# Designing a minibinder for an SRPBCC domain protein

The target is an SRPBCC domain-containing protein from Chloroflexota, possibly one domain of a longer chain. The binder is a 64-residue miniprotein.

Target sequence: MTANPETVVIKSILVHRELATAFRLWTEHIRSWWPAGHSLSGDPKTQVFLEGWVGGRFFERTSNGDELVWGHVTRWEPPYRLGHTWFLGSGQNLPSEVEVTFTPAGEGITRVEVSHRGPEHIGEVWWTIKARFHAGWEKVLGEFQHFN

Starting binder: QPIPDLSKEEMELGLIADDPDLPEETKAKIRAVMKRYGFKSPFAFLDAAVQVLAERKREAREQQ

Predicted structure:
């Protein structure tokens, strides 16, 4: 029996913030740090929103008022964890799943980890696009780290 | 909303559409497809291509 390839993109950083503060900055202040140009619209002035409850939207609002949904919140456990679906690069009919966790990593330091899993039934498709999500989350986490 | 009717070649371009390290010739093809179908970003093109590929895989499985 051979081991299957890993199907999860995992990236983590350390930020110099207390746990609850890191969670709040990730969530309530997402539009202040989310990478420019990392969006469905390509609008450089697009604003990013993350609604803080299960069933809420993760979406952008473009400069002319269009709202484009990127996913829906599936878990909301402040200050430790949030989860959401992700439509960017997998389509609304094939949602991938993201979990962001916050754990203590020393006094005034928090580990922020993104775990991104593709739909199991599109395995070879996921393998093809996994590198894109790897690069995308590296950019997102780098911007958050810089923001802090 | 209908999934765009991408050709096989167009779908394959979409799957790599957001890669910054592609040859300029390939990037030009990607931009041309994006203009043709109205994709506003390479990420939107990738999203559409994944949906086309997944639909074709589903259809092939149902015919077996």
């Amino acid at each position: 029996m051979t081991a299957n390839p890993e199907t999860v993109v995992i990236k983590s950083i350390l930020v110099h913030r207390e746990l609850a503060t890191a969670f709040r900055l990730w969530t309530e202040h997402i539009r202040s740090w989310w990478p420019a140009g990392h969006s469905l619209s390509g609008d450089p002035k697009t604003q990013v929103f993350l609604e803080g409850w299960v069933g809420g939207r993760f979406f952008e609002r473009t400069s002319n008022g269009d709202e484009l949904v990127w996913g829906h919140v599936t878990r909301w456990e402040p200050p430790y964890r949030l989860g959401h679906t992700w439509f960017l690069g997998s389509g609304q009919n094939l949602p991938s799943e993201v979990e962001v966790t916050f754990t203590p990593a020393g006094e005034g330091i928090t580990r922020v980890e993104v775990s991104h899993r593709g739909p199991e039934h599109i395995g070879e498709v996921w393998w093809t696009i996994k590198a894109r999500f790897h690069a995308g989350w590296e950019k997102v986490l780098g911007e958050f780290q810089h923001f802090n | 909303q209908p999934i765009p009717d991408l050709s096989k070649e167009e779908m394959e371009l979409g799957l790599i559409a957001d890669d910054p390290d592609l040859p300029e010739e390939t990037k030009a093809k990607i931009r041309a497809v994006m203009k043709r179908y109205g994709f506003k970003s390479p990420f939107a093109f990738l999203d559409a291509a994944v949906q086309v590929l997944a639909e074709r895989k589903r259809e092939a499985r149902e015919q077996q």

The site on the target combines a helical surface, running from Glu124 to Phe133, with loop segments at Gly37 to Gly42 and Phe87 to Leu94. The starting binder faces it with its third helix and with loop residues Asp18, Asp19, Lys40 and Ser41.

Every structure and binding outcome here comes from computational prediction, and none has been measured. Each design makes one or two replacements in the working design, meaning the best binder so far, and is compared with it. Replaced residues always belong to the binder.

## 1. Val50Asn

Predicted engagement of the target by the Val50Asn variant wanes sharply. Val50, in the third helix, rests against the target's Ser90 and Ile129, whereas the variant cannot be placed reliably. Asparagine is similar in size but polar, so the likely problem is an amide that sheds water only to meet a hydrocarbon side chain. The starting binder remains the working design.

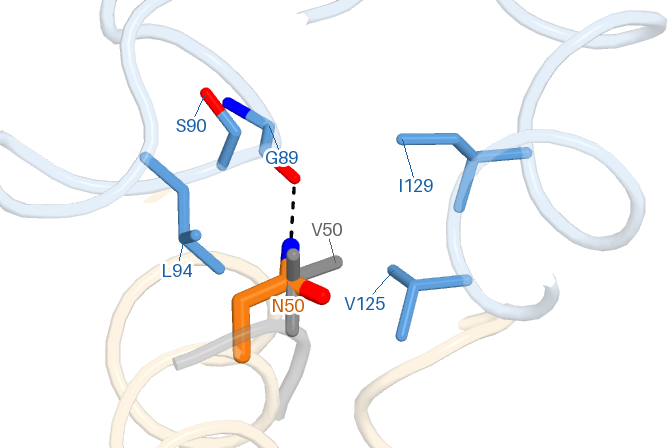
Val50Asn near the target's Ser90 and Ile129, with the old side chain in gray, the new one in orange and target residues in blue. The close-ups each come from a single predicted structure, whose polar contacts are dashed; some don't hold up in repeat predictions, and the text doesn't count them.

## 2. Leu46Tyr and Leu53Trp

Our model suggests that Leu46Tyr with Leu53Trp hinders recognition of the target. These third-helix leucines lie against the target's Gly89 and Val125, respectively, and the variant has no dependable bound arrangement. Large, rigid rings may fit poorly where leucine sat, but either replacement could be responsible. Both are dropped.

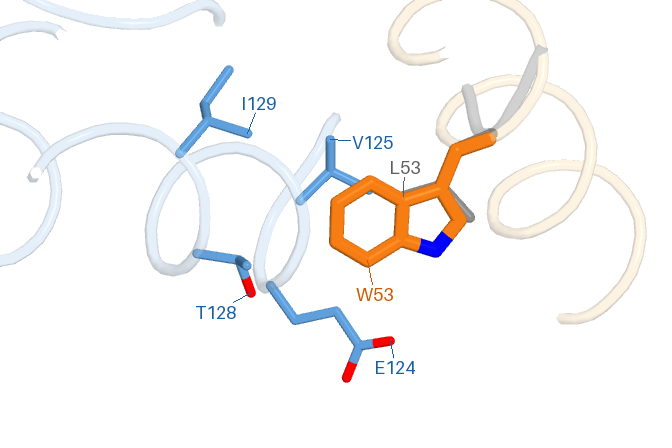
Leu53Trp beside the target's Glu124, Val125, Thr128 and Ile129.

## 3. Lys40Val and Leu46Glu

Carrying Lys40Val and Leu46Glu, the modelled complex appears far less stable than that of the working design. The binder's Lys40 loop contact with target Ser41 and its Leu46 contact with target Gly89 give way to an uncertain placement. A carboxylate could be unwelcome near backbone carbonyls, or valine could constrain the loop. We keep neither.

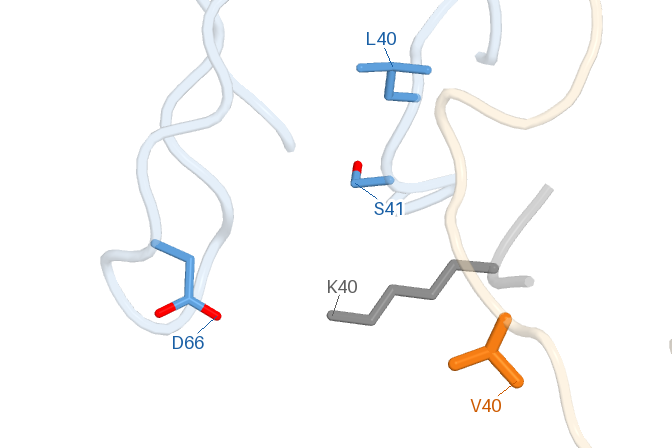
Lys40Val, laid onto the earlier design's pose, near the target's Leu40, Ser41 and Asp66.

## 4. Asp19Tyr

Engagement of the target is predicted to wane with Asp19Tyr. Asp19 lies against the target's Arg132 and forms a salt bridge with it, a close pairing of opposite charges. Tyrosine is neutral and much larger, and the model finds no trustworthy position for this variant. Losing the charge is a plausible cause. Asp19 stays.

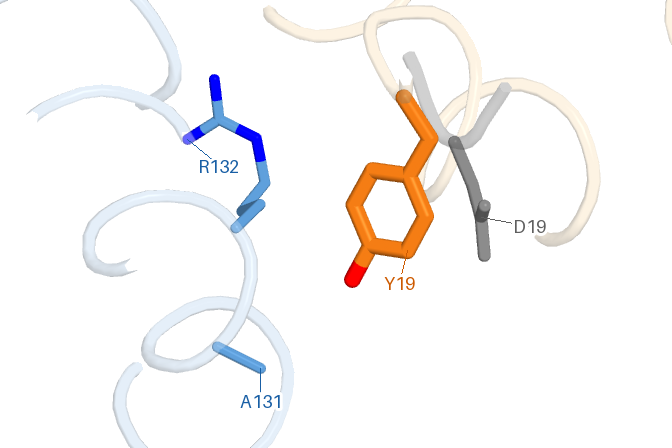
Asp19Tyr next to the target's Ala131 and Arg132.

## 5. Asp47Asn and Lys57Leu

Our model suggests that Asp47Asn with Lys57Leu enhances recognition of the target. Both sit in the third helix. Asp47 hydrogen-bonds to the backbone of target Gly89 and Ser90, while Asn47 instead rests against target Leu88 and Gly89. Leu57 gives up the lysine's salt bridge with target Glu124 and only grazes that residue and Val125. The binder's Gln51 gains contact with target Ser90, including a backbone hydrogen bond.

A neutral amide may be cheaper to bury against a loop than a carboxylate, and exposed salt bridges often contribute little. Neither replacement can claim the gain alone, and both enter the working design.

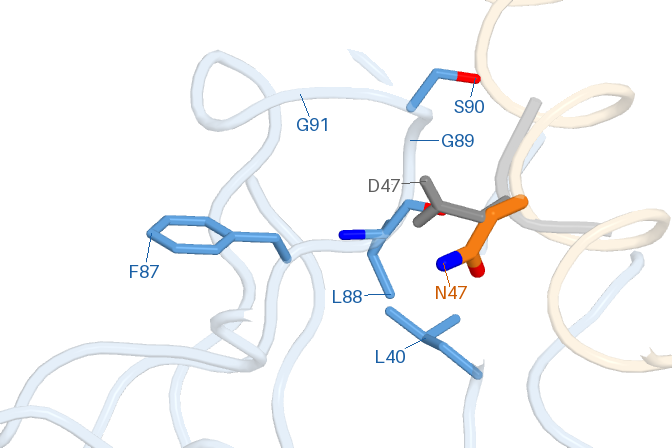
Asp47Asn beside the target loop from Phe87 to Gly91.

## 6. Leu46Arg

Carrying Leu46Arg, the predicted complex appears far more stable. In the working design, Leu46 only brushes the target's Ile129. Arg46 reaches target Gly89 and Arg132 and hydrogen-bonds to the Gly89 backbone. The binder's Asn47 now bonds to the backbone of target Ser90 and Gly91, and its Phe43 gains contact with target Leu88, although Gln51 lets go of Ser90.

Arginine offers a long arm tipped with hydrogen-bond donors, well suited to an exposed backbone carbonyl. That benefit apparently outweighs the nearby positive charge of Arg132, which the binder's Asp18 and Asp19 may help offset. Arg46 is carried forward.

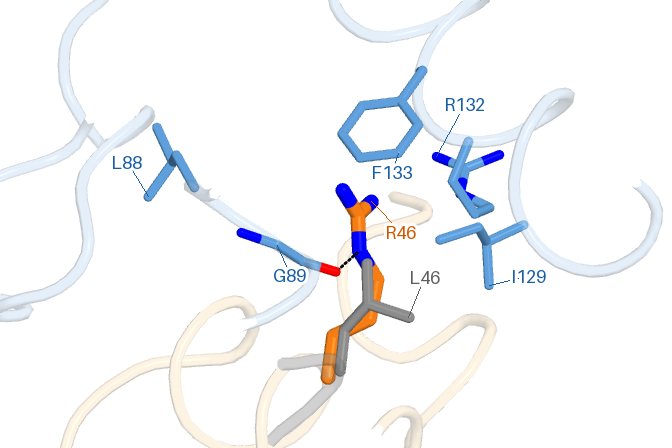
Leu46Arg among the target's Leu88, Gly89, Ile129, Arg132 and Phe133.

## 7. Asp18Gln and Arg46Leu

With Asp18Gln and Arg46Leu, predicted engagement falls steeply. Glutamine cannot keep Asp18's salt bridge to target Arg132, leucine cannot keep Arg46's hydrogen bond to target Gly89, and no reliable complex emerges. Design 6 suggests that reverting position 46 could explain much of this, leaving the glutamine's share unknown. The working design is unchanged.

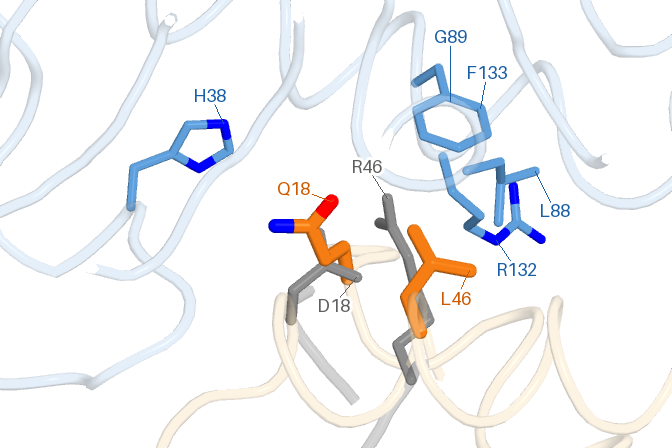
Arg46Leu and Asp18Gln with the target's His38, Gly89 and Arg132.

## 8. Asp19Asn and Ser41Asn

Our model suggests that Asp19Asn with Ser41Asn greatly hinders recognition. Asn19 still touches target Arg132 but forms no salt bridge. The binder's Ser41 bonds to the backbone of target Leu40; Asn41 keeps that bond, adds one to target Ser39 and lies along the loop. The binder's Phe43 loses target Ser39, while Asn47 and Gln51 pick up target Ser90 and Asn93.

Added contacts do not guarantee a better prediction. The missing charge at position 19 is a reasonable suspect, though not isolated here. The pair is set aside.

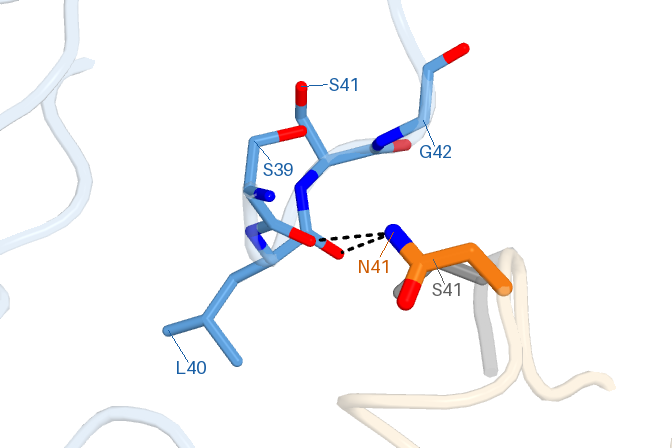
The binder's Ser41Asn beside the target loop from Ser39 to Gly42.

## 9. Leu15Asp and Leu53Phe

Carrying Leu15Asp and Leu53Phe, the modelled complex appears much less stable. Leu15, in the first helix, only skims the target, whereas Asp15 forms a salt bridge with its Arg132. Leu53 rests on target Val125 and Thr128; Phe53 meets Thr128, Ile129 and Arg132 instead. The binder shifts, making some new contacts, but its Asp18 and Asp19 both lose their salt bridges. The new arrangement seems a poor trade for the old, and is not kept.

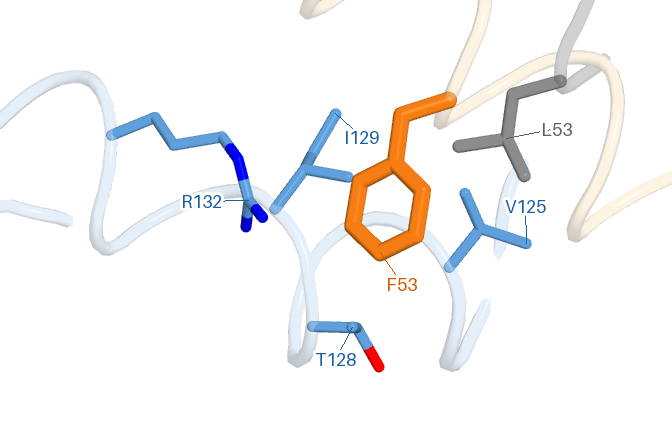
Leu53Phe near the target's Val125, Thr128, Ile129 and Arg132.

## 10. Asp18Thr

Predicted engagement by the Asp18Thr variant persists essentially unchanged. Threonine gives up the salt bridge and makes only glancing contact with target Arg132. The binder's Asp19 lies less closely against that arginine but keeps its own salt bridge, and Arg46 is no longer near the like charge. The bridge from position 18 therefore seems dispensable. With no clear gain, Asp18 stays.

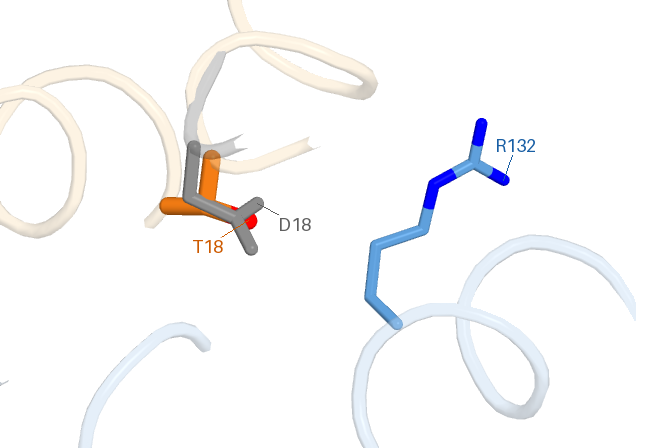
Asp18Thr next to the target's Arg132.

## 11. Asp18Phe

Our model suggests that Asp18Phe strongly hinders recognition. Phe18 leaves target Arg132 and only brushes target Gly37 and His38, and small gains elsewhere do not compensate. Since threonine also removes the salt bridge, charge alone is an unlikely explanation. A bulky hydrophobic ring with little to rest against may suit this loop poorly. Asp18 is retained.

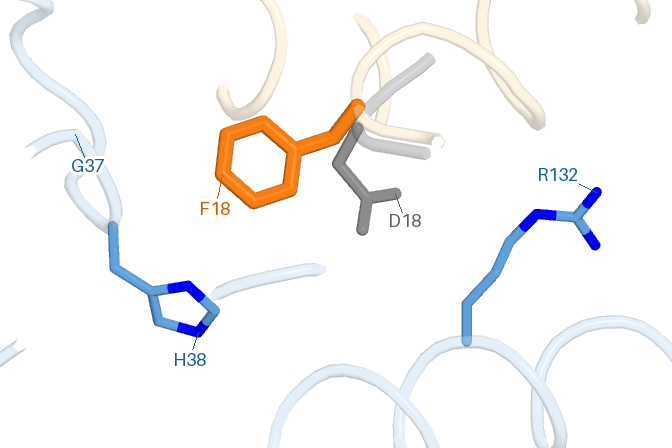
Asp18Phe with the target's Gly37, His38 and Arg132.

## 12. Ile16Trp and Asp18Tyr

Carrying Ile16Trp and Asp18Tyr, the predicted complex appears far less stable. Trp16, in the first helix, lies against target Arg132, which isoleucine scarcely reached. Tyr18 trades the salt bridge for a hydrogen bond to target His38 and contact with His38 and Lys139. Meanwhile the binder's Asp19 loses its hold on Arg132. Either ring might disturb that pairing, and both are discarded.

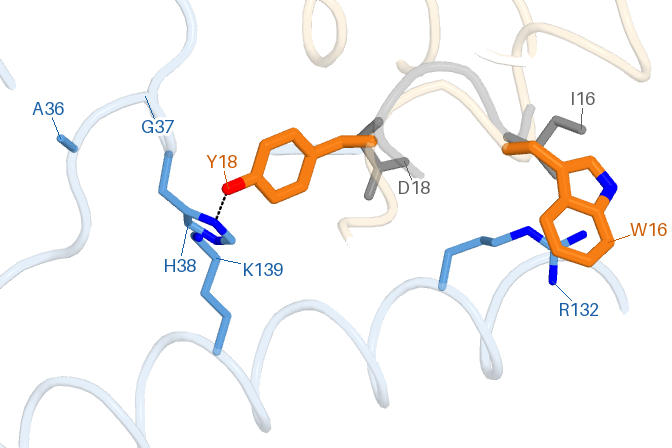
Asp18Tyr and Ile16Trp near the target's His38, Arg132 and Lys139.

## 13. Ser41Trp and Ala54Trp

Engagement is predicted to wane markedly with Ser41Trp and Ala54Trp. The binder's Ser41 bonds to the backbone of target Leu40, and Ala54, in the third helix, sits against target Leu94. The variant cannot be positioned with confidence. Crowding is plausible when the largest side chain replaces small ones at close contacts, though we cannot say at which position. Neither is adopted.

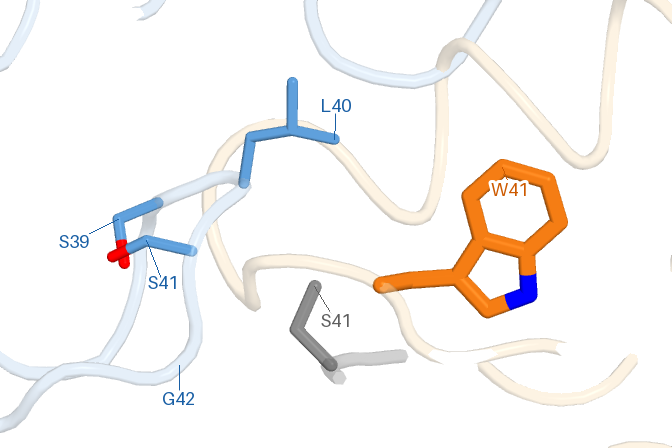
The binder's Ser41Trp, laid onto the earlier design's pose, beside target residues Ser39 to Gly42.

## 14. Leu15Gln and Ser41Met

Our model suggests that Leu15Gln with Ser41Met severely hinders recognition, and the binder's placement becomes uncertain. Methionine lacks the serine hydroxyl suited to bonding with the target's Leu40 backbone. Leu15 has only slight contact with the target helix, but it might support the binder's own fold. Either loss could matter, so both original residues stay.

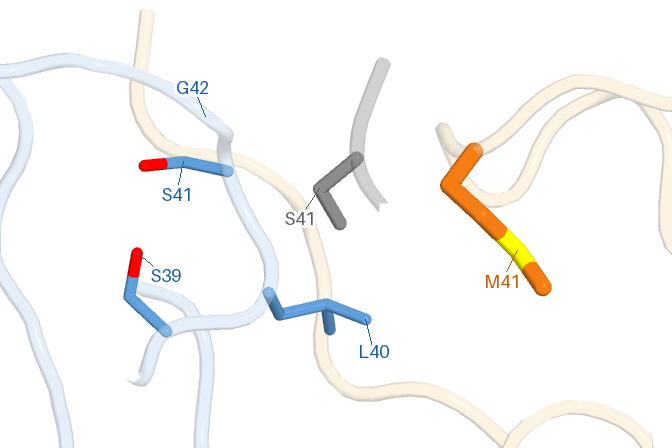
The binder's Ser41Met, laid onto the earlier design's pose, beside target residues Ser39 to Gly42.

## 15. Lys40Gln and Arg46Tyr

Carrying Lys40Gln and Arg46Tyr, the computed complex appears much less stable. Gln40, like the lysine, only grazes target Ser41. Tyr46 touches target Gly89, Ile129 and Arg132 but lacks arginine's backbone hydrogen bond. The binder's Asp19 also loses target Arg132, and its Leu57 loses target Glu124. Position 46 is the likelier cause, though unproven, suggesting that filling this space is not enough. We keep Lys40 and Arg46.

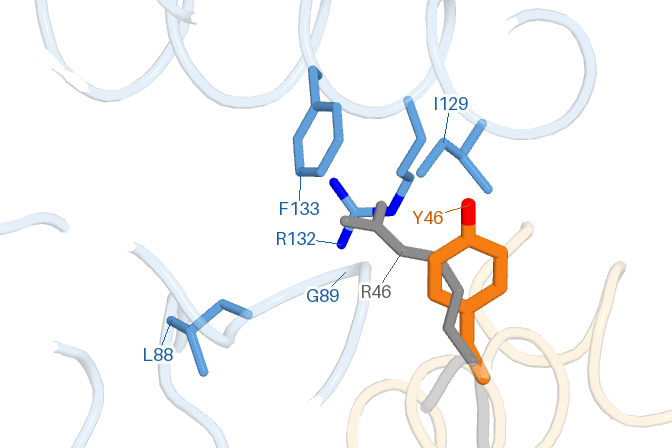
Arg46Tyr among the target's Leu88, Gly89, Ile129, Arg132 and Phe133.

## 16. Asp19Pro

Predicted engagement by the Asp19Pro variant drops sharply. Proline still touches target Arg132 but has no charge to pair with it, and the binder's Asp18 loses its salt bridge too. Proline restricts the backbone, so it may reshape the loop as well as neutralize it. The replacement is dropped.

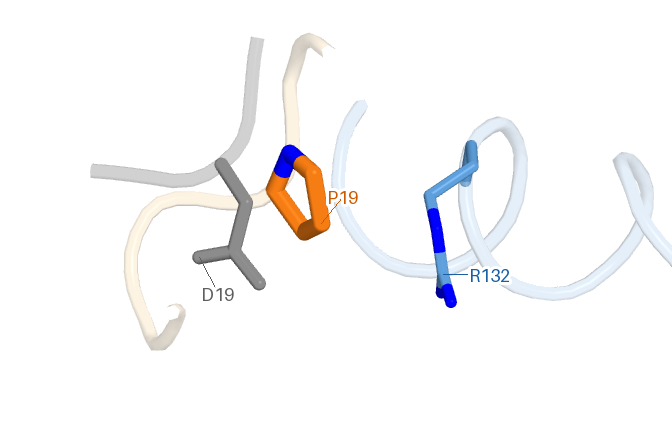
Asp19Pro next to the target's Arg132.

## 17. Asp19Thr

Our model suggests that Asp19Thr greatly hinders recognition. Thr19 hydrogen-bonds to target Arg132 in place of the aspartate's salt bridge and close packing, with no other contact changes apparent. A neutral hydrogen bond seems a poor substitute for the charge here. Compare design 10, where the same replacement is tolerated one residue earlier. Asp19 stays.

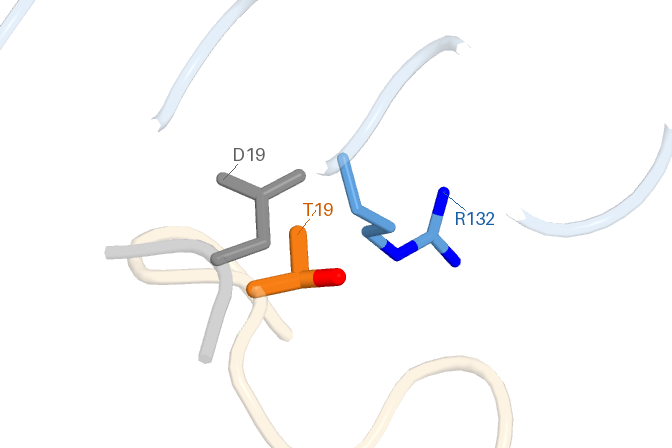
Asp19Thr next to the target's Arg132.

## 18. Phe43Arg and Leu57Glu

Carrying Phe43Arg and Leu57Glu, the modelled complex appears far less stable, and its geometry is uncertain. In the working design, Phe43 nestles against target His38, Ser39, Leu40 and Leu88, while Leu57 now rests on target Glu124 and Val125. Arg43 would put charge on a partly hydrophobic patch, and Glu57 would face another glutamate. Either could account for the loss, and neither is kept.

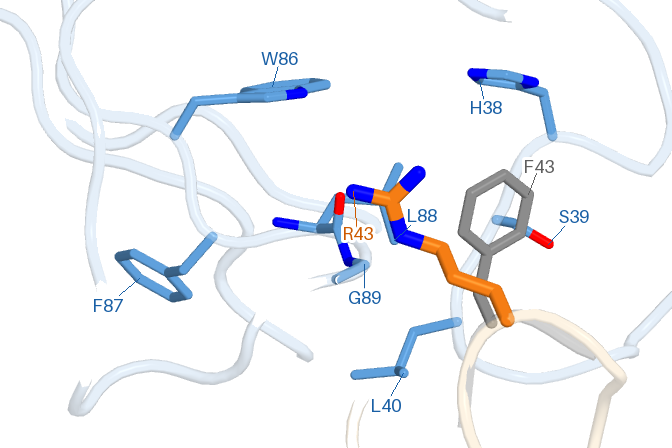
Phe43Arg, laid onto the earlier design's pose, near the target's His38, Ser39, Leu40 and Leu88.

## 19. Asp19Tyr

With Asp19Tyr, now in a binder containing Arg46, Asn47 and Leu57, predicted engagement wanes steeply. As in design 4, tyrosine removes the charge that pairs with target Arg132, and no reliable complex is found. The improved third helix apparently cannot make up for it, so Asp19 remains.

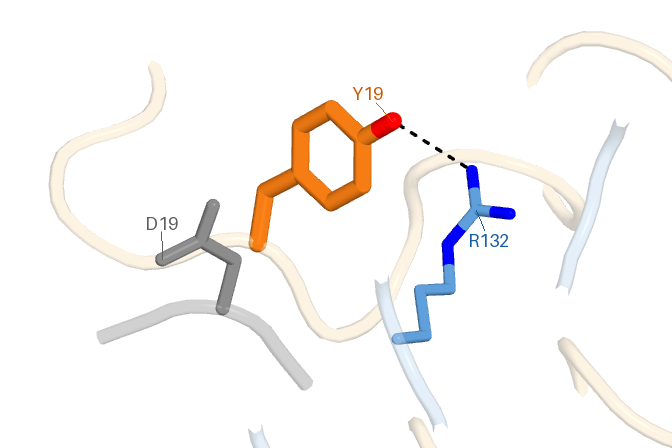
Asp19Tyr beside the target's Arg132.

## What the target wants from a binder

The best binder overall is design 6, carrying Leu46Arg, Asp47Asn and Lys57Leu. It is predicted to bind far better than the starting sequence, with a confidently modelled interface.

Final binder: QPIPDLSKEEMELGLIADDPDLPEETKAKIRAVMKRYGFKSPFAFRNAAVQVLAERLREAREQQ

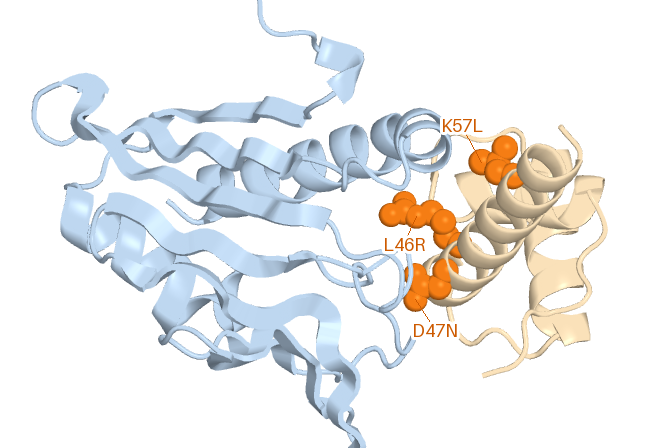
The whole final complex, with the target in pale blue, the binder in pale orange and side chains that differ from the start as orange spheres.

The predictions favor hydrogen-bond donors facing the backbone of the target's Gly89 to Gly91 loop. Arg46 has the clearest support, while the benefit of Asn47 is seen only together with Leu57. They also favor a negative charge at binder position 19, opposite target Arg132, since every neutral replacement there fares worse. Position 18 accepts aspartate or the small, polar threonine, but aromatic rings there are best avoided.

Around these polar contacts, the predictions favor hydrophobic side chains that fit the space. Val50 faces target Ile129 and does not tolerate asparagine. Phe43 covers target Leu40 and Leu88, Leu53 and Leu57 meet the target helix around Val125, and Ala54 touches target Leu94. The binder's small, polar Ser41 bonds to the target's Leu40 backbone. Apart from Val50, these positions are changed only in pairs, so their individual needs are less certain.

The modelled results argue against enlarging these contacts with aromatic rings, putting charge at positions 43 and 57 together, or gaining new contacts at the expense of the binder's Asp19 salt bridge and Arg46 backbone hydrogen bond.